Substitutions in a minibinder against an ArpU family phage transcriptional regulator

A loop phenylalanine marked the site on the target, an ArpU family phage transcriptional regulator, and side chains from each helix of the 65-residue starting minibinder gathered around it. All structures and binding effects described here came from computation, not from measurement.

Target sequence: MVLFDVSKYEVPDPKSVDIEKTKYNVGVFLSAYLPARSRVGQPREPKVTSSFSLIPPSTANTNQGEAEEILIQNEEAKEEFDYLHNLFEKGFSVIQHPFKPEITTRRKRIFYDRYILGNSIYVTAQRLHISEDLVSQESTKSIIQFASALELLKFR

Starting binder: SQYEELYERYKGIDDEEAREVLEGLYKLMQKVLASDDDGYDEEEEIAEALKKARKVLKALAEENQ

Folding the sequences together gives this model.
Amino acid sequence: MVLFDVSKYEVPDPKSVDIEKTKYNVGVFLSAYLPARSRVGQPREPKVTSSFSLIPPSTANTNQGEAEEILIQNEEAKEEFDYLHNLFEKGFSVIQHPFKPEITTRRKRIFYDRYILGNSIYVTAQRLHISEDLVSQESTKSIIQFASALELLKFR
Amino acid sequence: SQYEELYERYKGIDDEEAREVLEGLYKLMQKVLASDDDGYDEEEEIAEALKKARKVLKALAEENQ
């Protein structure tokens, strides 16, 4: 018998959730994720010589050692990002409305605007042409869903 | 929809409790889809209906193993 997979829509009892502590935990995760994402988006390049420098290069051994260290740091940054990004995608993918996909899309947009782009409730509401109350309500729902998937919920 | 498919699959089973839970979920989906309200508060009701459906489906799966 084929099982219906309703488990993808697990939503915790909202009365039991400590919203402020949950938002803090999500903020801690994002404070690690967002810098890791930025570092990978702008990898450091090894410096060998500056073609615009009027001064000769300092040493070849120093430049080679620095280039090797930069390559190791870039690989470590990619590994950290890959780990945190898998967690981010897990949390982001469960942000949804069970029945209305248009609300799922809007809820994900609100979450991204508010917490990834750092826009205020007011700016997000203006950008999406919706009320601030709707942005606030959907932000809270998205945080709870995101935190639930990542086991970041705090309960009263 | 998967909720309509689920209802049709189980509407004839002998387990009256399971049948009523899954019918209730399907009817709730129809009610929500008929609503134009973008900021409705029915999501707690939806979460409870899904919780009951998950419990019933889990119990049915365990009986078949």
């Amino acid at each position: 018998m084929v099982l219906f997979d309703v488990s993808k829509y697990e939503v915790p009892d909202p009365k039991s959730v400590d919203i402020e502590k949950t938002k803090y935990n999500v903020g801690v995760f994002l404070s690690a994720y967002l810098p890791a994402r930025s570092r990978v988006g702008q990898p450091r390049e090894p410096k060998v010589t500056s073609s615009f420098s009027l001064i000769p290069p300092s040493t070849a051994n120093t430049n080679q050692g620095e280039a090797e260290e930069i390559l190791i740091q870039n690989e470590e940054a990619k590994e950290e990002f890959d780990y945190l990004h898998n967690l981010f995608e897990k949390g982001f993918s469960v942000i949804q409305h069970p029945f209305k996909p248009e609300i799922t899309t809007r809820r994900k947009r609100i979450f991204y605007d508010r917490y990834i782009l750092g826009n205020s409730i007011y700016v997000t509401a203006q950008r999406l042409h919706i009320s601030e109350d709707l942005v606030s309500q959907e932000s809270t729902k998205s945080i709870i869903q995101f935190a639930s998937a990542l086991e970041l919920l705090k309960f009263r | 929809s998967q909720y309509e498919e689920l209802y049709e699959r189980y509407k004839g089973i002998d387990d009256e409790e399971a049948r009523e839970v899954l019918e209730g979920l399907y009817k709730l989906m129809q009610k929500v889809l008929a609503s134009d309200d973008d900021g409705y508060d029915e999501e707690e009701e939806i979460a409870e209906a899904l919780k009951k459906a998950r419990k019933v489906l889990k119990a049915l799966a365990e009986e078949n193993q």

Target residues are labelled as such, and all others belong to the binder. Each mutant was made from, and compared with, the running best, initially the starting binder.

The predicted outcome of Gln2 to Pro, Tyr40 to His and Glu43 to Asp was essentially unchanged binding. Pro2 lay against target Phe4 as glutamine had, and His40 lost a marginal loop contact with target Lys141. In helix 3, the shorter Asp43 kept the salt bridge to target Lys141, but gave up both the bridge to target Arg107 and a like-charge approach to target Glu138. The starting binder was retained.

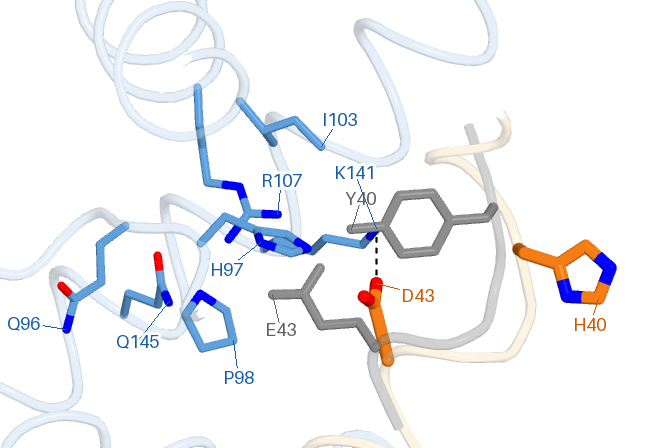
Glu43 to Asp and Tyr40 to His near target Arg107 and Lys141, with old side chains gray, new ones orange and target residues blue. The close-ups each come from a single predicted structure, whose polar contacts are dashed; a bond that most other predictions lack is treated as absent in the text.

When Gln2 to Pro, Tyr3 to Trp and Glu43 to Asp were introduced, predicted binding improved, making this the running best. In helix 1, Tyr3 had touched target Phe99 and hydrogen-bonded to the backbone of target Pro98. The larger Trp3 did the same while also reaching target Phe4 and Tyr9. Elsewhere, Glu44 gained a salt bridge to target Lys15. An indole spanning these aromatic rings was the likeliest source of the gain, although it was not tested alone.

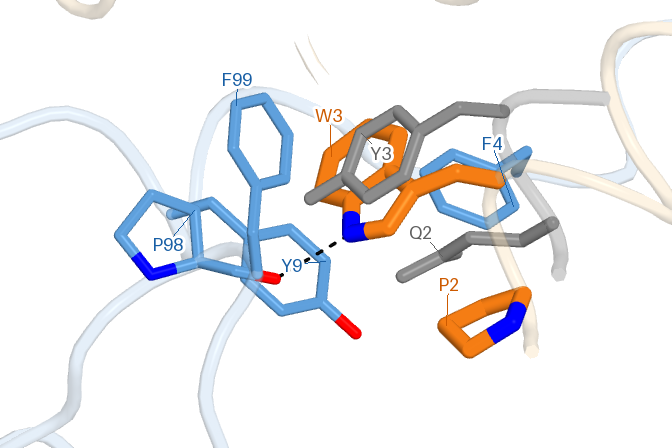
Tyr3 to Trp and Gln2 to Pro beside target Phe4, Tyr9, Pro98 and Phe99.

For Glu17 to Ala, Asp38 to Glu and Leu50 to Val, the direction of predicted binding was steeply downward, and no reliable complex emerged. Glu17 had made no steady contact, Asp38 had paired with target Arg106, and Leu50 in helix 3 had rested on target Val6, Tyr9, Glu10 and Pro98. Valine, shorter and less suited to helices, may have filled that space poorly.

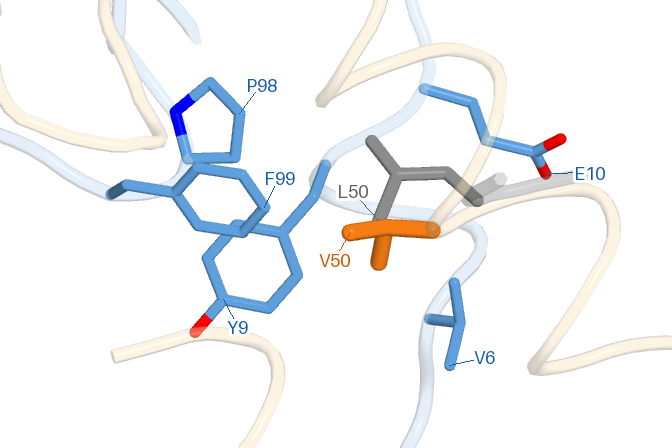
Leu50 to Val, superimposed on the earlier pose, near target Val6, Tyr9, Glu10 and Pro98.

With Tyr40 to Thr applied, modelled binding stayed about flat, and the change was not kept. Tyrosine had leaned on target Gln137, whereas threonine hydrogen-bonded to it and touched target Lys141. This loop position apparently accepted either arrangement.

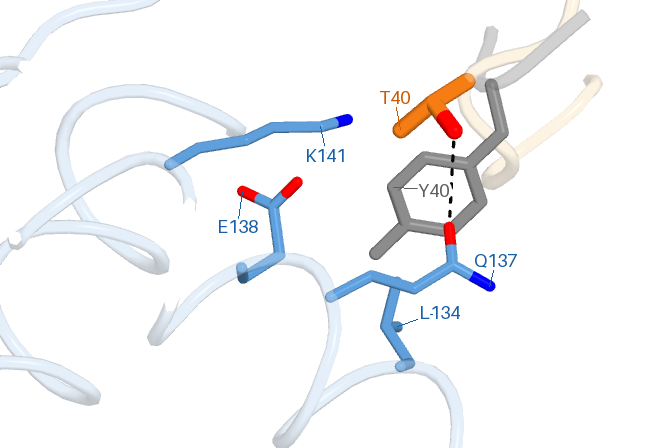
Tyr40 to Thr beside target Gln137 and Lys141.

The computed result of Pro2 to Tyr, Ile46 to Val and Leu50 to Tyr was a large loss of binding, with no dependable placement of the binder. Pro2 had contacted target Phe4, and Ile46 target Phe99. Tyrosine may have been too bulky for the space Leu50 occupied, but the three effects could not be separated.

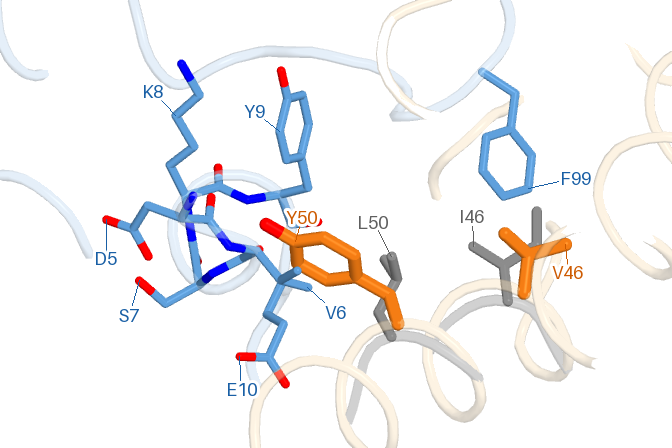
Leu50 to Tyr and Ile46 to Val, overlaid on the earlier pose, near target Val6, Tyr9 and Phe99.

When Met29 to Tyr was introduced, predicted binding improved, and the mutant became the running best. Both side chains met target Phe99 from helix 2, and neighbouring Leu28 now joined them there. A flat, rigid ring plausibly fitted the phenylalanine better than flexible methionine.

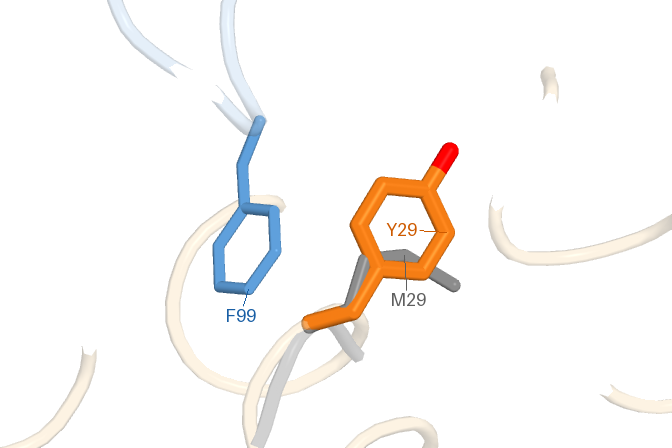
Met29 to Tyr beside target Phe99.

For Trp3 to Phe, Tyr10 to Phe and Leu50 to Val, predicted binding moved sharply downward. Phe3 kept the aromatic contacts but, lacking the indole NH, lost the hydrogen bond to target Pro98. Neither Phe3 nor Val50 reached that proline. New contacts from Phe10 to target Leu3 and Phe4 evidently did not compensate.

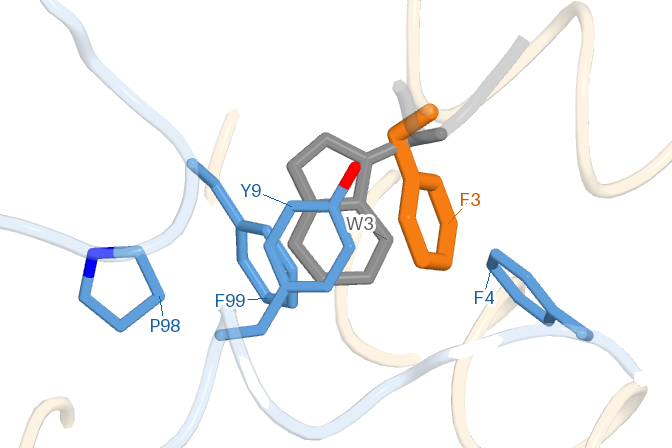
Trp3 to Phe among target Phe4, Tyr9, Pro98 and Phe99.

With Arg9 to Pro, Tyr29 to Arg and Ala61 to Ser applied, modelled binding went far down. Pro9 lost the hydrogen bond to the backbone of target Leu3, and Ser61 lost contact with target Val2. Arg29 still lay against target Phe99, but Leu28 no longer did. Proline may also have distorted helix 1.

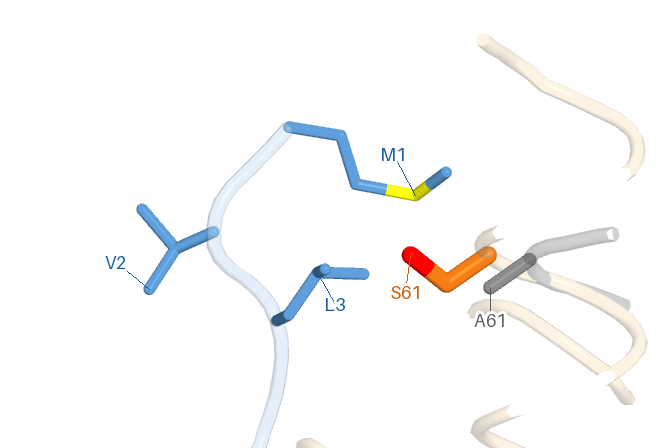
Ala61 to Ser near target Met1, Val2 and Leu3.

The predicted outcome of Tyr29 to Trp was a loss of binding. Tryptophan still contacted target Phe99, and only the contact between Tyr40 and target Glu138 disappeared, so the contacts explained little. The larger ring may simply have fitted less well.

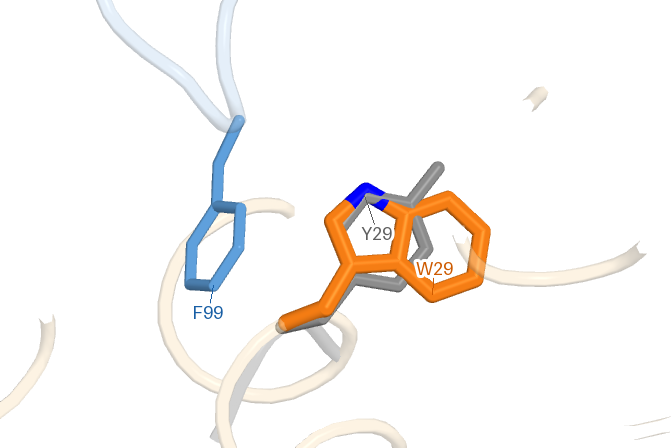
Tyr29 to Trp beside target Phe99.

When Tyr40 to Gln, Ala53 to Gly and Arg54 to Leu were introduced, predicted binding declined steeply, leaving the binder's position uncertain. Tyr40 had lain along target Leu134, Gln137, Glu138 and Lys141, and Ala53 had grazed target Val6. Arg54 had formed a salt bridge with target Glu10, which leucine could not supply. Glycine may also have loosened helix 3.

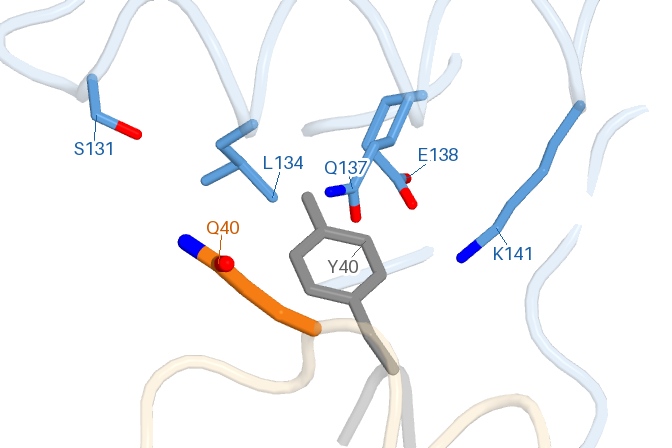
Tyr40 to Gln near target Leu134, Gln137, Glu138 and Lys141.

For Ser1 to Asn, Tyr7 to Lys and Tyr29 to Met, the direction of computed binding was strongly downward, without a credible complex. Methionine reversed the earlier gain at target Phe99, but it had been compatible with a bound model before. The other changes therefore probably contributed, although neither Ser1 nor Tyr7 had steadily touched the target.

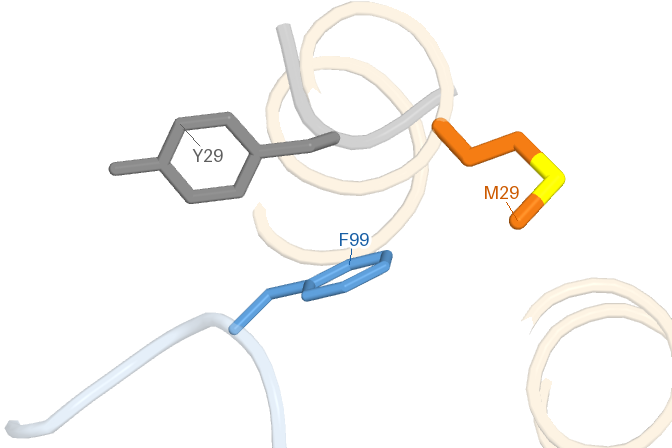
Tyr29 to Met, superimposed on the earlier pose, beside target Phe99.

With Trp3 to Phe, Glu5 to Lys and Leu33 to Lys applied, predicted binding fell sharply. Phe3 touched the same target residues as tryptophan but again lacked the hydrogen bond to target Pro98. Position 5 stayed off the interface and position 33 at its fringe, suggesting, without proving, that the indole mattered most.

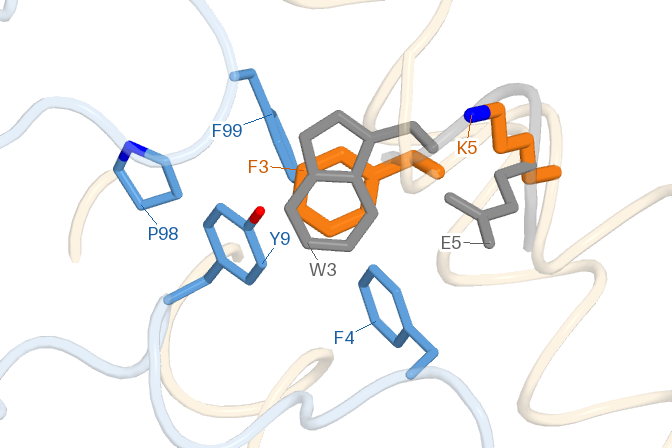
Trp3 to Phe and Glu5 to Lys, with target Phe4, Tyr9, Pro98 and Phe99.

The modelled result of Tyr29 to Leu, Tyr40 to Pro and Ile46 to Pro was a large loss of binding, and the binder could not be placed reliably. Tyr29 and Ile46 had both pressed on target Phe99, and Tyr40 on the helix bearing target Gln137. Besides removing those side chains, the changes put a proline within helix 3, probably disrupting it.

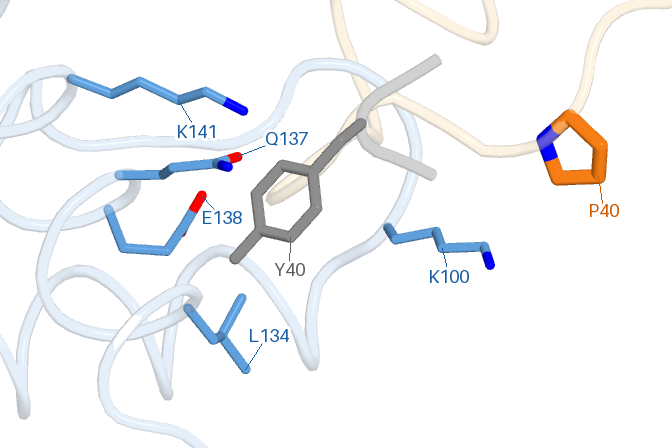
Tyr40 to Pro, overlaid on the earlier pose, near target Leu134, Gln137, Glu138 and Lys141.

When Gln30 to Lys, Glu42 to Tyr and Lys55 to Glu were introduced, predicted binding improved, giving a new running best. None of these positions steadily contacted the target before or after. Asp41 gained a salt bridge to target Lys141, while Tyr40 left target Leu134, Gln137 and Glu138. The benefit may have come indirectly through a loop rearrangement, and no single change could be credited.

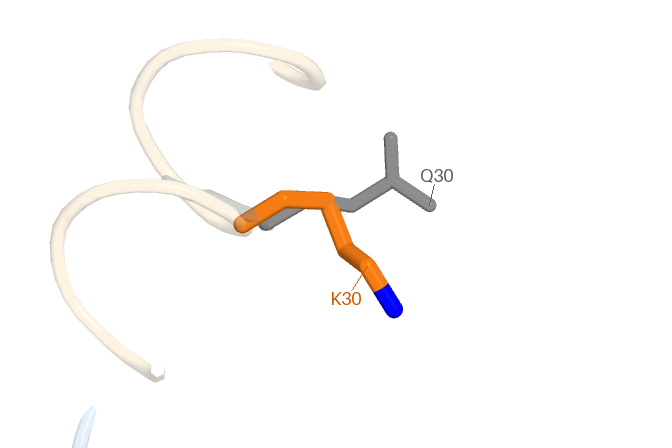
Gln30 to Lys, with no target residue near enough to be drawn.

For Trp3 to Leu, Lys51 to His and Ala61 to Trp, predicted binding turned steeply downward, with no trustworthy bound model. Lys51 had only brushed target Glu10, and Ala61 had sat against target Met1. Leucine could not reproduce the hydrogen bond from Trp3 to target Pro98, and Trp61 may have crowded the target's N-terminus.

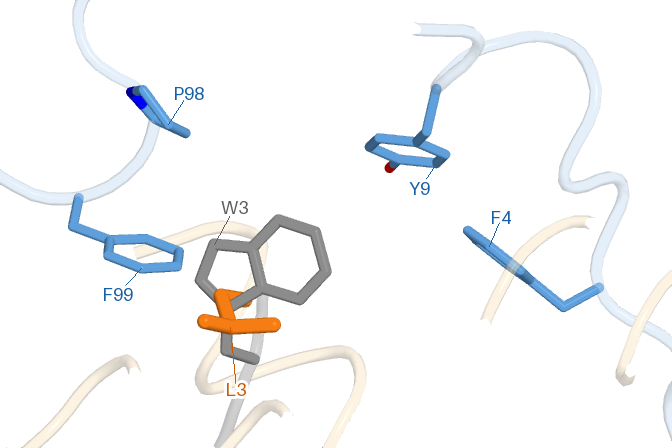
Trp3 to Leu among target Phe4, Tyr9, Pro98 and Phe99.

With Tyr29 to Leu, Asp36 to Met and Lys58 to Phe applied, computed binding dropped greatly, and the complex was poorly defined. Only Tyr29 had made steady contact, so losing its ring at target Phe99 was a plausible cause. Replacing two charged residues with hydrophobic ones might also have affected the fold.

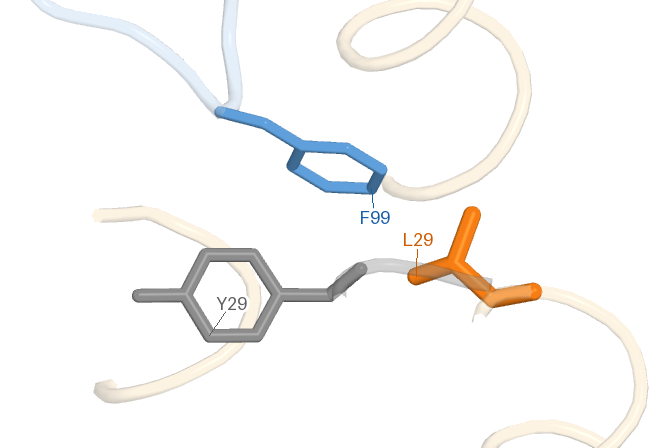
Tyr29 to Leu, superimposed on the earlier pose, beside target Phe99.

The predicted outcome of Leu33 to Gln was no appreciable difference in binding, and leucine was retained. Both residues only skimmed target Phe99 and Lys100 from helix 2, consistent with a peripheral role.

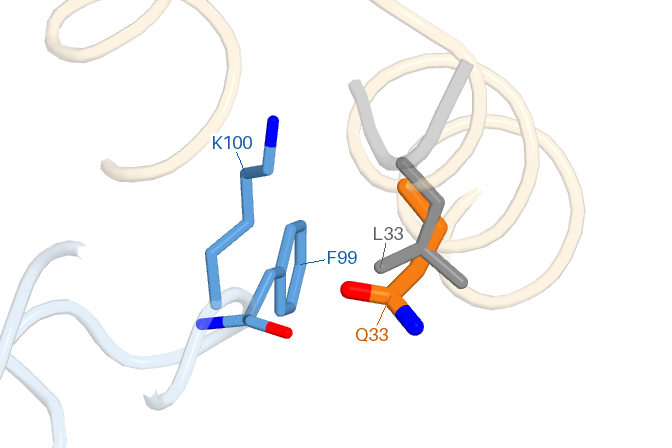
Leu33 to Gln near target Phe99 and Lys100.

The overall best design carried Gln2 to Pro, Tyr3 to Trp, Met29 to Tyr, Gln30 to Lys, Glu42 to Tyr, Glu43 to Asp and Lys55 to Glu. It was predicted to bind far better than the starting binder, through a confidently modelled interface.

Final binder: SPWEELYERYKGIDDEEAREVLEGLYKLYKKVLASDDDGYDYDEEIAEALKKAREVLKALAEENQ

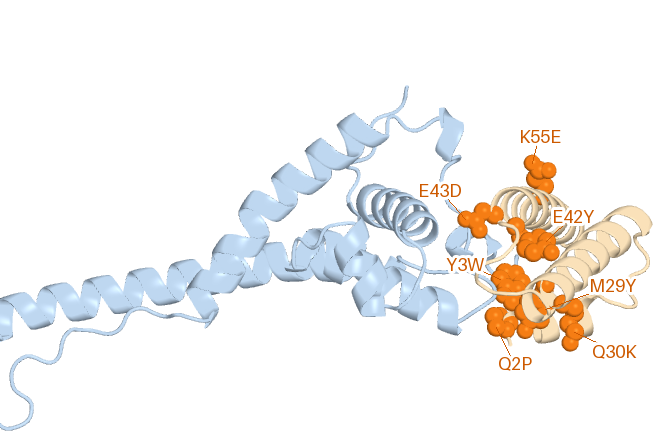
The final complex, with the target pale blue, the binder pale orange and side chains differing from the start as orange spheres.

Overall, the predictions favored a hydrophobic face covering target Phe4, Tyr9, Pro98 and Phe99. Position 3 was best served by tryptophan, which spanned these residues and hydrogen-bonded to the backbone of target Pro98. Position 29 preferred tyrosine to methionine or tryptophan, surrounding target Phe99 together with Leu25, Leu28, Val32 and Ile46, while Leu50 lay against target Val6, Tyr9 and Pro98. Complementary charges bordered this face, with Asp41 and Asp43 at target Lys141, Glu44 at target Lys15 and Arg54 at target Glu10. Gln33 and Thr40 were tolerated. The predictions disfavored smaller residues at position 3, valine or tyrosine at 50, removal of Arg54, and proline or glycine in helix interiors, although each was seen only alongside other changes.